# A minibinder interface on a Helicobacter pyrophosphokinase

The binder covers a surface formed mainly by a strand near the target's N terminus and a largely hydrophobic helix near its C terminus, together with the adjoining loops. The target is 2-amino-4-hydroxy-6-hydroxymethyldihydropteridine pyrophosphokinase from Helicobacter, and the binder is a 69-residue protein that meets it with a strand and three helices.

Target sequence: MMREILTSRFFPSLFKKRLDFSNRVVLGLGSNLKNPLKILKNCFLYFKNHSKIGKIFSSPIYINPPFGYTKQPNFYNATIILKTSLSLRHFFALVFYIERRFGRQRKRDFKDAPRTLDIDIIAFNQVILRQNDLALPHPKWSERDSVLVPLALQQILFKKGEW

Starting binder: MKKLKITDKEIALLARFFIENNGFREFEFTEEEIRLLIDAGKEFKKSIGDPKIYENIDEVIEKLKKKLQ

Structure prediction before any mutation:
């Protein structure tokens, strides 16, 4: 199965606001249902336009084949690095809201079913956390090309101080 | 909107490059692997459009070229 890097408006991108917030967040995004590019764009723009989010930049999109079910659409994955004034708890609640607003219902009948929008918090500052519903850094970030490839491309595009 | 095909070997090299560049682990890259990374970087740069917007990629490519010397 062929994998691709997609460049489009907002993927990659870098936007700075005058407000400089202190919390640095790394996100993994995924979508494979209906119009994944539009879903990822809407997700990015919601973060970008949020009053508690300042500097924000996105990777190119990584298009990869699905795991498990070969007839599922390809996954569109990207990473976002942003600055925010939100606490970890409030940011987690924001992620949950965005997934429901821009994604479909997430109840699935089988493993690896198509997803409308999935947002993983990869890292929040230097926080190390292991709880039932949240682990930071995300425990599988280093095992997935859907995270590593977008992050690698984001890193080579933007100067270290920018990301 | 542009698409760039990427091979399994290029994916593996990008992942190792990211891990090493962030100090998690050292890898030994062969001369052939460095050339593949350089070529992939050049193709990626073309896909972005205006190269002045993302000048850091030129610095990365030059750094990789120095490893071949």
């Amino acid at each position: 199965m062929m994998r691709e890097i997609l460049t489009s408006r907002f993927f990659p991108s870098l936007f700075k606001k005058r407000l400089d917030f202190s919390n640095r967040v790394v996100l993994g995004l995924g979508s494979n249902l209906k119009n994944p590019l539009k879903i990822l764009k809407n997700c990015f723009l919601y973060f970008k336009n949020h009053s508690k989010i300042g500097k924000i930049f996105s990777s190119p999109i990584y298009i990869n084949p699905p795991f498990g079910y070969t007839k599922q659409p390809n996954f569109y994955n990207a990473t976002i690095i942003l600055k925010t004034s939100l606490s970890l708890r409030h940011f987690f609640a924001l992620v949950f809201y965005i997934e429901r607003r821009f994604g479909r219902q997430r109840k699935r009948d089988f493993k690896d079913a198509p997803r409308t929008l999935d947002i993983d918090i990869i890292a929040f500052n230097q926080v190390i956390l292991r709880q039932n519903d949240l682990a930071l850094p995300h425990p599988k970030w280093s095992e997935r090309d859907s995270v590593l490839v977008p992050l690698a491309l984001q890193q080579i595009l933007f100067k270290k101080g920018e990301w | 909107m542009k698409k760039l095909k990427i091979t399994d070997k290029e994916i593996a090299l990008l992942a190792r490059f990211f891990i090493e560049n962030n100090g998690f682990r050292e890898f030994e890259f062969t001369e052939e692997e460095i050339r593949l990374l350089i070529d992939a970087g050049k193709e990626f740069k073309k896909s972005i459009g205006d190269p002045k917007i993302y000048e850091n990629i030129d610095e990365v490519i030059e750094k990789l070229k120095k490893k071949l010397q």

All structures here are modelled, and every effect on binding is a prediction rather than a measurement. Each step begins from the best design so far.

## The third helix and the contact with target W141

The first step substitutes N to K at position 56, in the binder's third helix. N56 hydrogen-bonds to the backbone of target Q155 and I156 and lies against I156, F158 and K159. Following this substitution, the binder is predicted to bind much more weakly. No reliable pose emerges, so lost backbone bonds and repulsion from target K159 are only possible explanations.

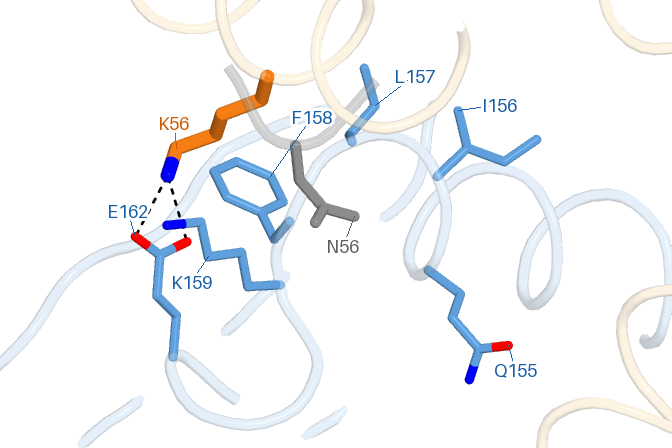
N to K at position 56, with the old side chain in gray, the new in orange, and target residues including Q155, I156 and K159 in blue. Each close-up shows one of several predicted models, with close polar atoms joined by dashes; a bond that most other predictions lack is treated as absent in the text.

The next step pairs F to L at position 24 with Y to W at position 54. Loop residue F24 touches target W141, while Y54 bonds to the backbone of target P12 and meets L157 and F158. With this pair, predicted binding suffers. L24 still reaches W141, but W54 has no stable contact, and binder N56 trades its backbone bonds for one to target L157. A disturbed third helix may be responsible, although neither substitution is isolated.

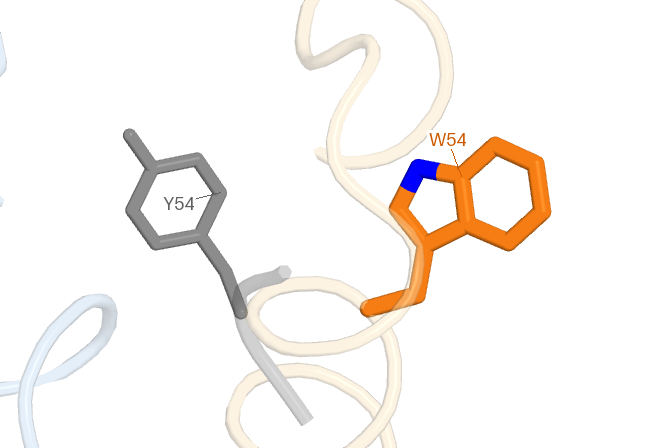
Y to W at position 54, with the old binder overlaid on the new pose and no target residue near enough to draw.

## The hydrophobic face of the target helix

In the binder's first helix, I to L at position 19 replaces a residue that only grazes target L148. The predicted change in binding is a large increase, and this becomes the best design so far. L19 rests against both W141 and L148 of the target, although binder N21 loses contact with Q155. Leucine branches farther from the backbone than isoleucine, which probably suits the shape of this patch.

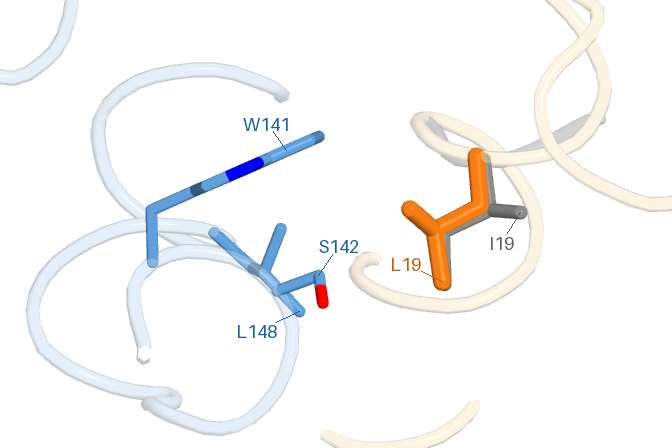
I to L at position 19, beside target W141, S142 and L148.

Next to it, F to L at position 18 replaces a ring that touches target L148, L151, A152, Q155 and W163. This is likely a setback for modelled binding. L18 keeps these partners except W163, and binder L19 loses L148, suggesting that packing at the two neighboring positions is coupled.

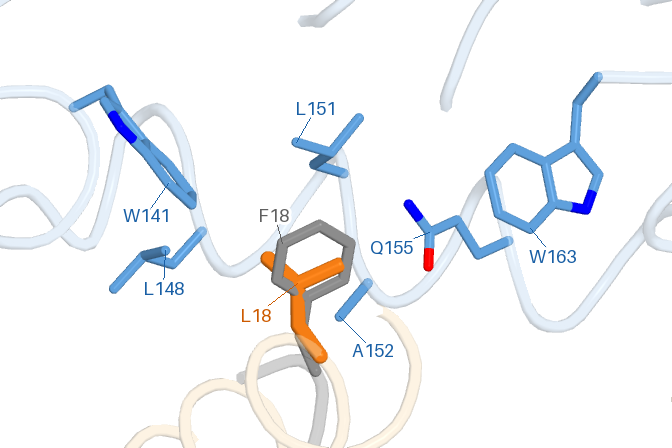
F to L at position 18, with target L148, L151, A152, Q155 and W163.

In the second helix, F to K at position 44 changes a residue lodged among target I5, P60, L153 and L157. Following the substitution, the binder is expected to bind far more weakly. The complex cannot be modelled with confidence, but placing a charge in this hydrophobic hollow is plausibly costly.

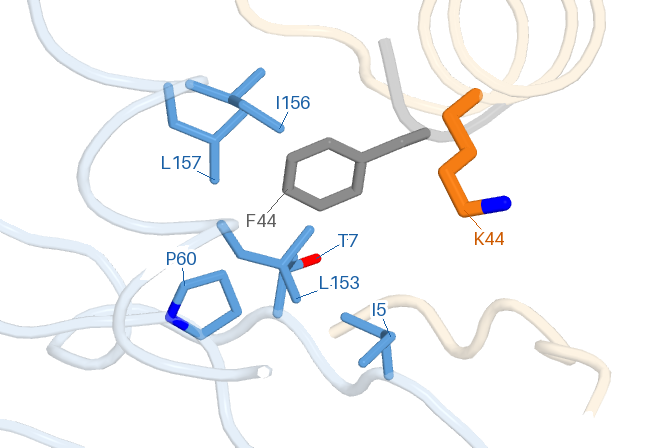
F to K at position 44, among target I5, P60, L153 and L157.

## The target's C-terminal loop

Y to D at position 54 replaces the tyrosine that bonds to the target P12 backbone and touches P12, L157 and F158. Here predicted binding suffers severely. D54 makes no lasting contact, and binder S47 and N56 lose hydrogen bonds to target T7 and Q155, respectively. A short, charged side chain seems poorly matched to this nonpolar patch.

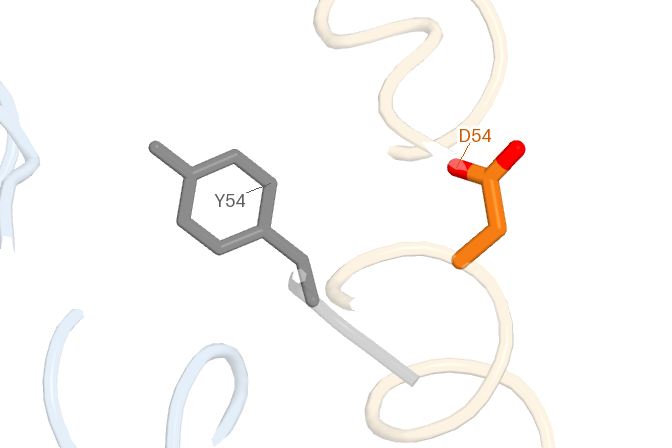
Y to D at position 54, with the old binder overlaid on the new pose and no target residue within drawing range.

Another step combines Y to E at position 54 with N to K at position 56. Y54 has the contacts just described, and N56 bonds to the backbone of target Q155, I156 and F158. The computed change in binding is a large decrease. E54 finds no steady partner, while K56 forms a salt bridge with target E162 but sits near the positive K159. The bridge apparently cannot offset the losses, which include binder I57's backbone bond to target I156.

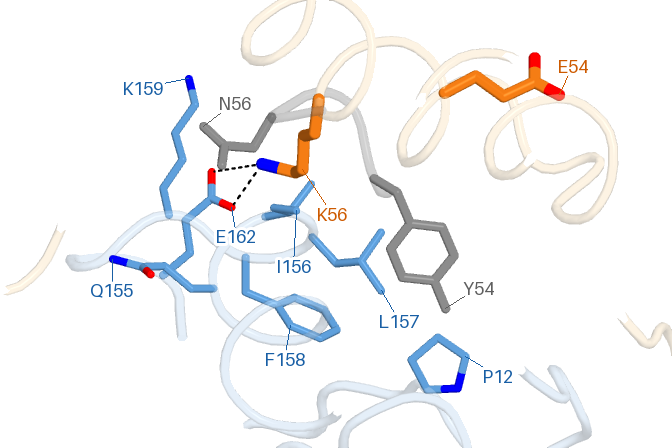
Y to E at position 54 and N to K at position 56, near target P12, F158, K159 and E162.

## The N-terminal strand and the outlying contacts

L to R at position 4 accompanies I to Y at position 6. L4 and I6 pair through their backbones with target I5 and R3, respectively, and I6 also lies against R3, E4 and I5. The combination is predicted to be a major setback. Both backbone bonds survive, but Y6 keeps only I5 as a packing partner. Poorer packing or added positive charge near target R3 could contribute.

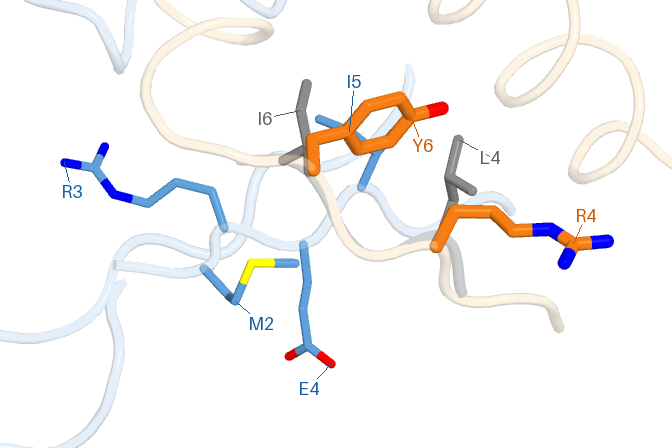
L to R at position 4 and I to Y at position 6, along target M2, R3, E4 and I5.

D to E at position 8 lengthens the residue that forms a salt bridge with target R3. Following this substitution, the binder is predicted to bind about as strongly as before, and D8 stays. E8 keeps the bridge and adds packing against R3, so either acid appears adequate.

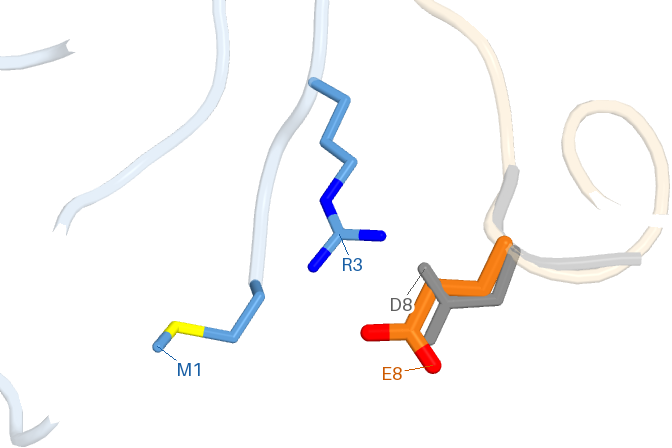
D to E at position 8, beside target M1 and R3.

F to W at position 24 enlarges the ring that meets target W141. In this case, modelled binding suffers. W24 still touches W141 and binder I48 gains contacts, but binder N22 loses its hydrogen bond to target Q155. The larger ring may displace the end of the first helix.

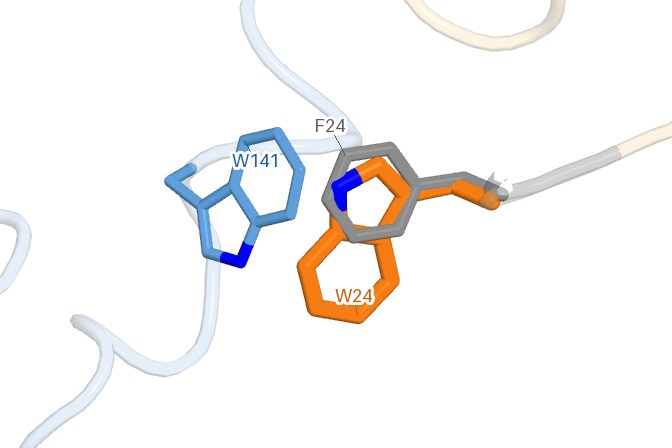
F to W at position 24, next to target W141.

## The patches around target R3 and P12

I to V at position 11 comes with I to Y at position 53. I11 contacts target R3, Y62, D145 and V149, whereas I53, in the third helix, merely brushes L157. The predicted change in binding is an increase, and both substitutions join L19 in the best design so far. V11 gives up V149, while Y53 spreads across target P12, L157 and F158. Binder N21 regains its bond to Q155, and binder Y54 loses its bond to P12. The new aromatic packing is a plausible contributor, but the two effects cannot be separated.

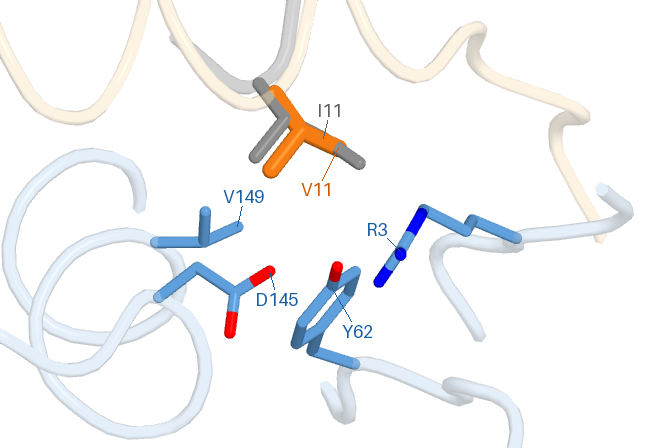
I to V at position 11, among target R3, Y62, D145 and V149.

F to K at position 44 is now combined with I to V at position 48. F44 touches target P60, L153, I156 and L157, and loop residue I48 touches T7, P12 and L157. This is likely a large setback for predicted binding. K44 hydrogen-bonds to T7 instead of filling the hollow, and V48 scarcely reaches T7 and L157. Given its earlier effect alone, the lysine could account for the loss.

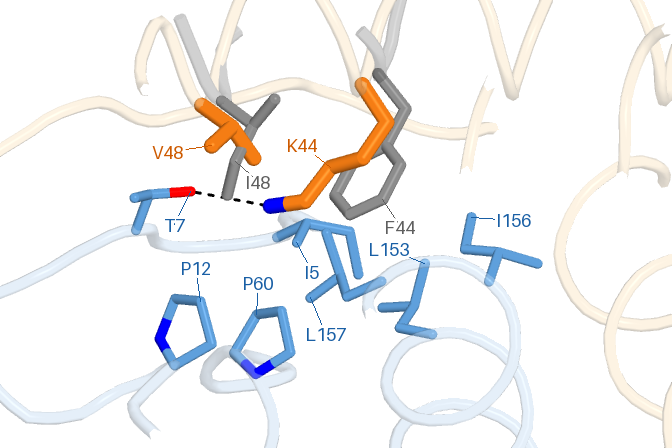
F to K at position 44 and I to V at position 48, with target T7, P12, P60, L153 and L157.

D to E at position 8 is repeated in the new background, where D8 both touches target R3 and forms the salt bridge. Predicted binding is essentially unaffected, and D8 remains. E8 preserves both interactions, again suggesting that the extra length matters little.

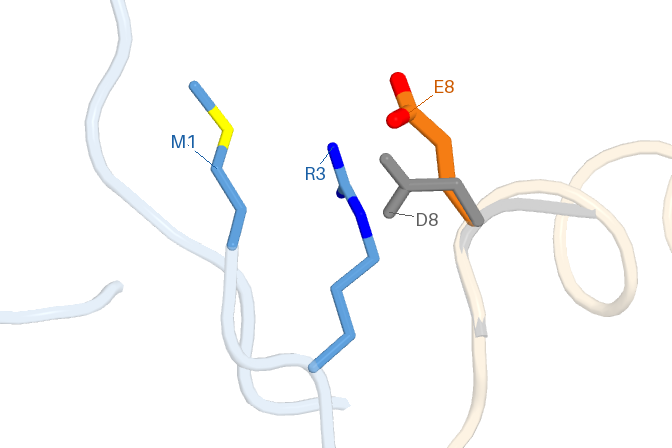
D to E at position 8, with target M1 and R3.

F to Q at position 18 is paired with I to Y at position 48. F18 covers target L148, L151, A152 and Q155, and I48 meets T7, P12 and L157. Following these substitutions, the binder is predicted to bind much more weakly. Y48 keeps the same partners, but binder Q18 and N22 lose target Q155, and binder F44 loses L153. A polar amide on a hydrophobic surface, crowding by the tyrosine, or both may be responsible.

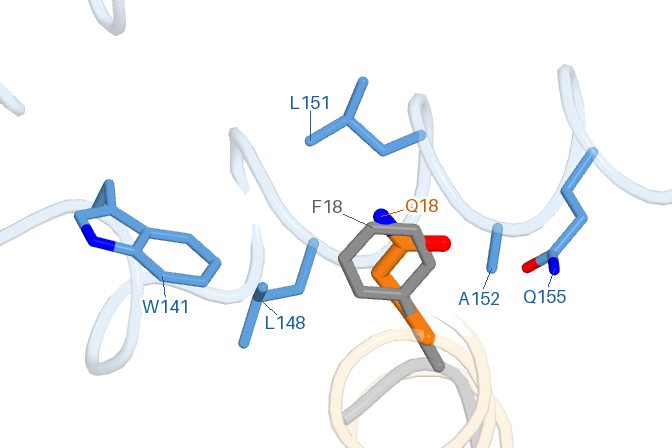
F to Q at position 18, facing target L148, L151, A152 and Q155.

I to L at position 48 changes only the branching of the residue against target T7, P12 and L157. Computed binding is about the same, so I48 is retained. L48 loses L157 while binder N56 gains contact with target F158, and such small shifts may balance.

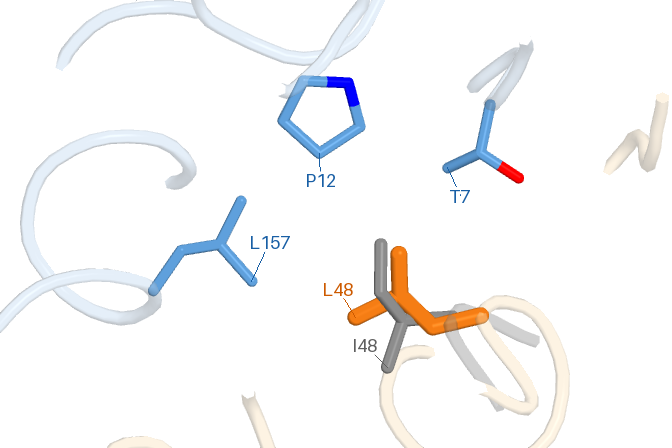
I to L at position 48, near target T7, P12 and L157.

## The polar rim and the target helix

On the binder strand, K to R at position 2 alters a residue whose backbone pairs with target T7. The prediction is that this makes little difference, and K2 stays. R2 makes the same bond, presumably because the side chain takes no part in it.

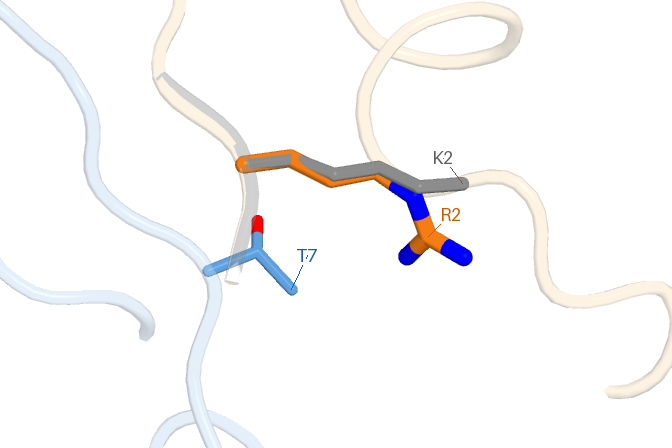
K to R at position 2, beside target T7.

N to D at position 21 places a charge on a first-helix residue that hydrogen-bonds to target Q155. The predicted change in binding is negligible, and N21 is kept. D21 maintains the bond, probably because either side chain can accept it.

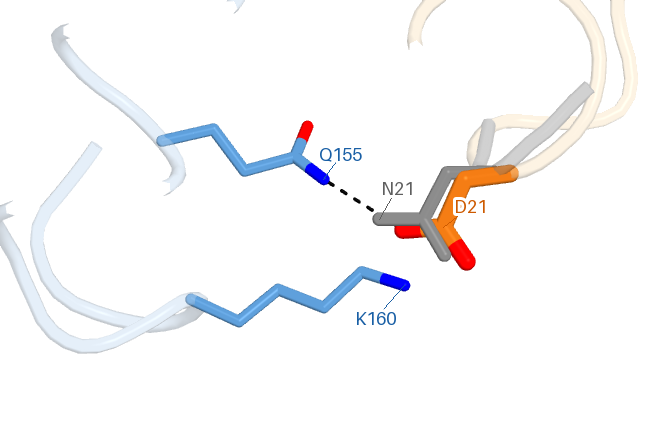
N to D at position 21, with target Q155 and K160.

F to V at position 18 is combined with G to I at position 41. F18 lies on target L148, L151, A152 and Q155, while G41, in the second helix, has no consistent contact. The pair is likely an improvement in predicted binding and gives a new best design so far. V18 keeps L148, L151 and A152, and I41 reaches target I156. Binder L4, V11 and L14 gain packing against target I5, V149 and A152, respectively, although binder I48 loses T7 and P12. Moving bulk between the helices may let them seat more closely, but neither substitution is tested alone.

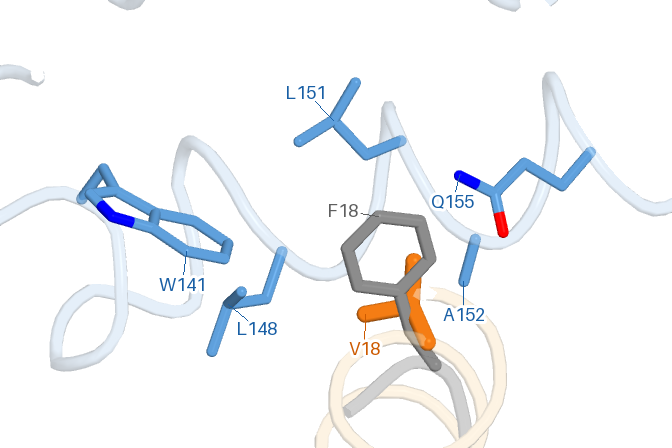
F to V at position 18, with target W141, L148, L151, A152 and Q155.

N to Q at position 56 extends the amide that bonds to the backbone of target Q155, I156 and F158. Following this substitution, the binder is expected to bind about as strongly as before, and N56 stays. Q56 keeps the bonds to Q155 and F158, suggesting that a neutral amide of either length fits.

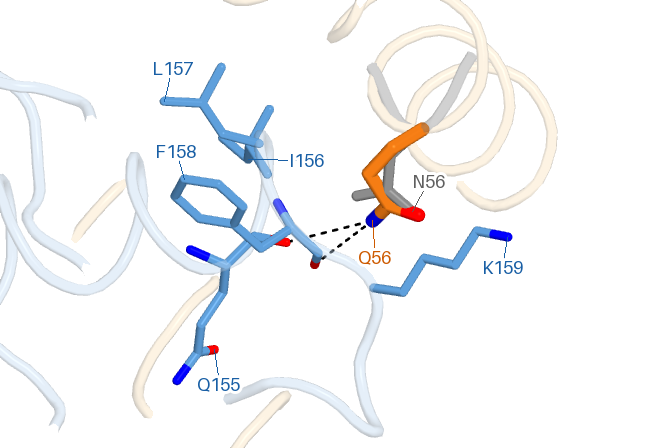
N to Q at position 56, alongside target Q155, I156, L157, F158 and K159.

## The interface as a whole

The best design overall carries V11, V18, L19, I41 and Y53, and is predicted to bind far better than the starting binder, with a confidently modelled interface.

Final binder: MKKLKITDKEVALLARFVLENNGFREFEFTEEEIRLLIDAIKEFKKSIGDPKYYENIDEVIEKLKKKLQ

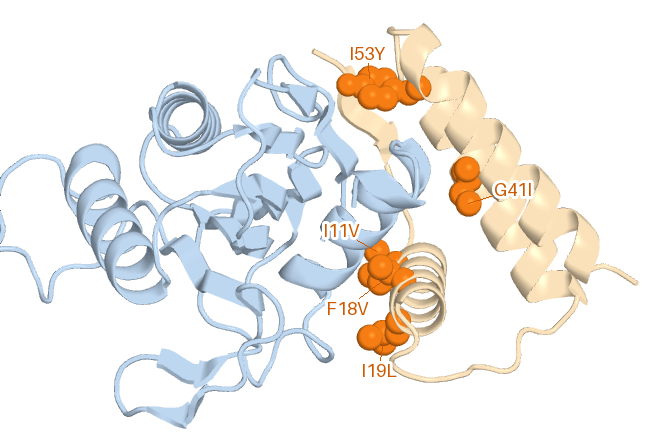
The final complex, with the target in pale blue, the binder in pale orange, and side chains that differ from the start as orange spheres.

The predictions favor continuous hydrophobic coverage of the target helix. On the binder, this means leucine at position 19 against target W141 and L148, and phenylalanine at position 44 in the hollow beside target P60 and L153. V18 with I41, and V11 with Y53, are favored as pairs. Fit appears to matter more than size, since leucine alone at position 18 is disfavored while the smaller valine is part of an improved design.

Around this core, the predictions favor keeping the paired strand with L4 and I6, along with F24, Y54 and a neutral amide at position 56 to bond with the target backbone. They tolerate conservative exchanges at binder positions 2, 8, 21 and 48. They argue against lysine at positions 44 or 56, an acid at position 54 and tryptophan at position 24, and, on the evidence of pairs only, against R4 with Y6 and Q18 with Y48.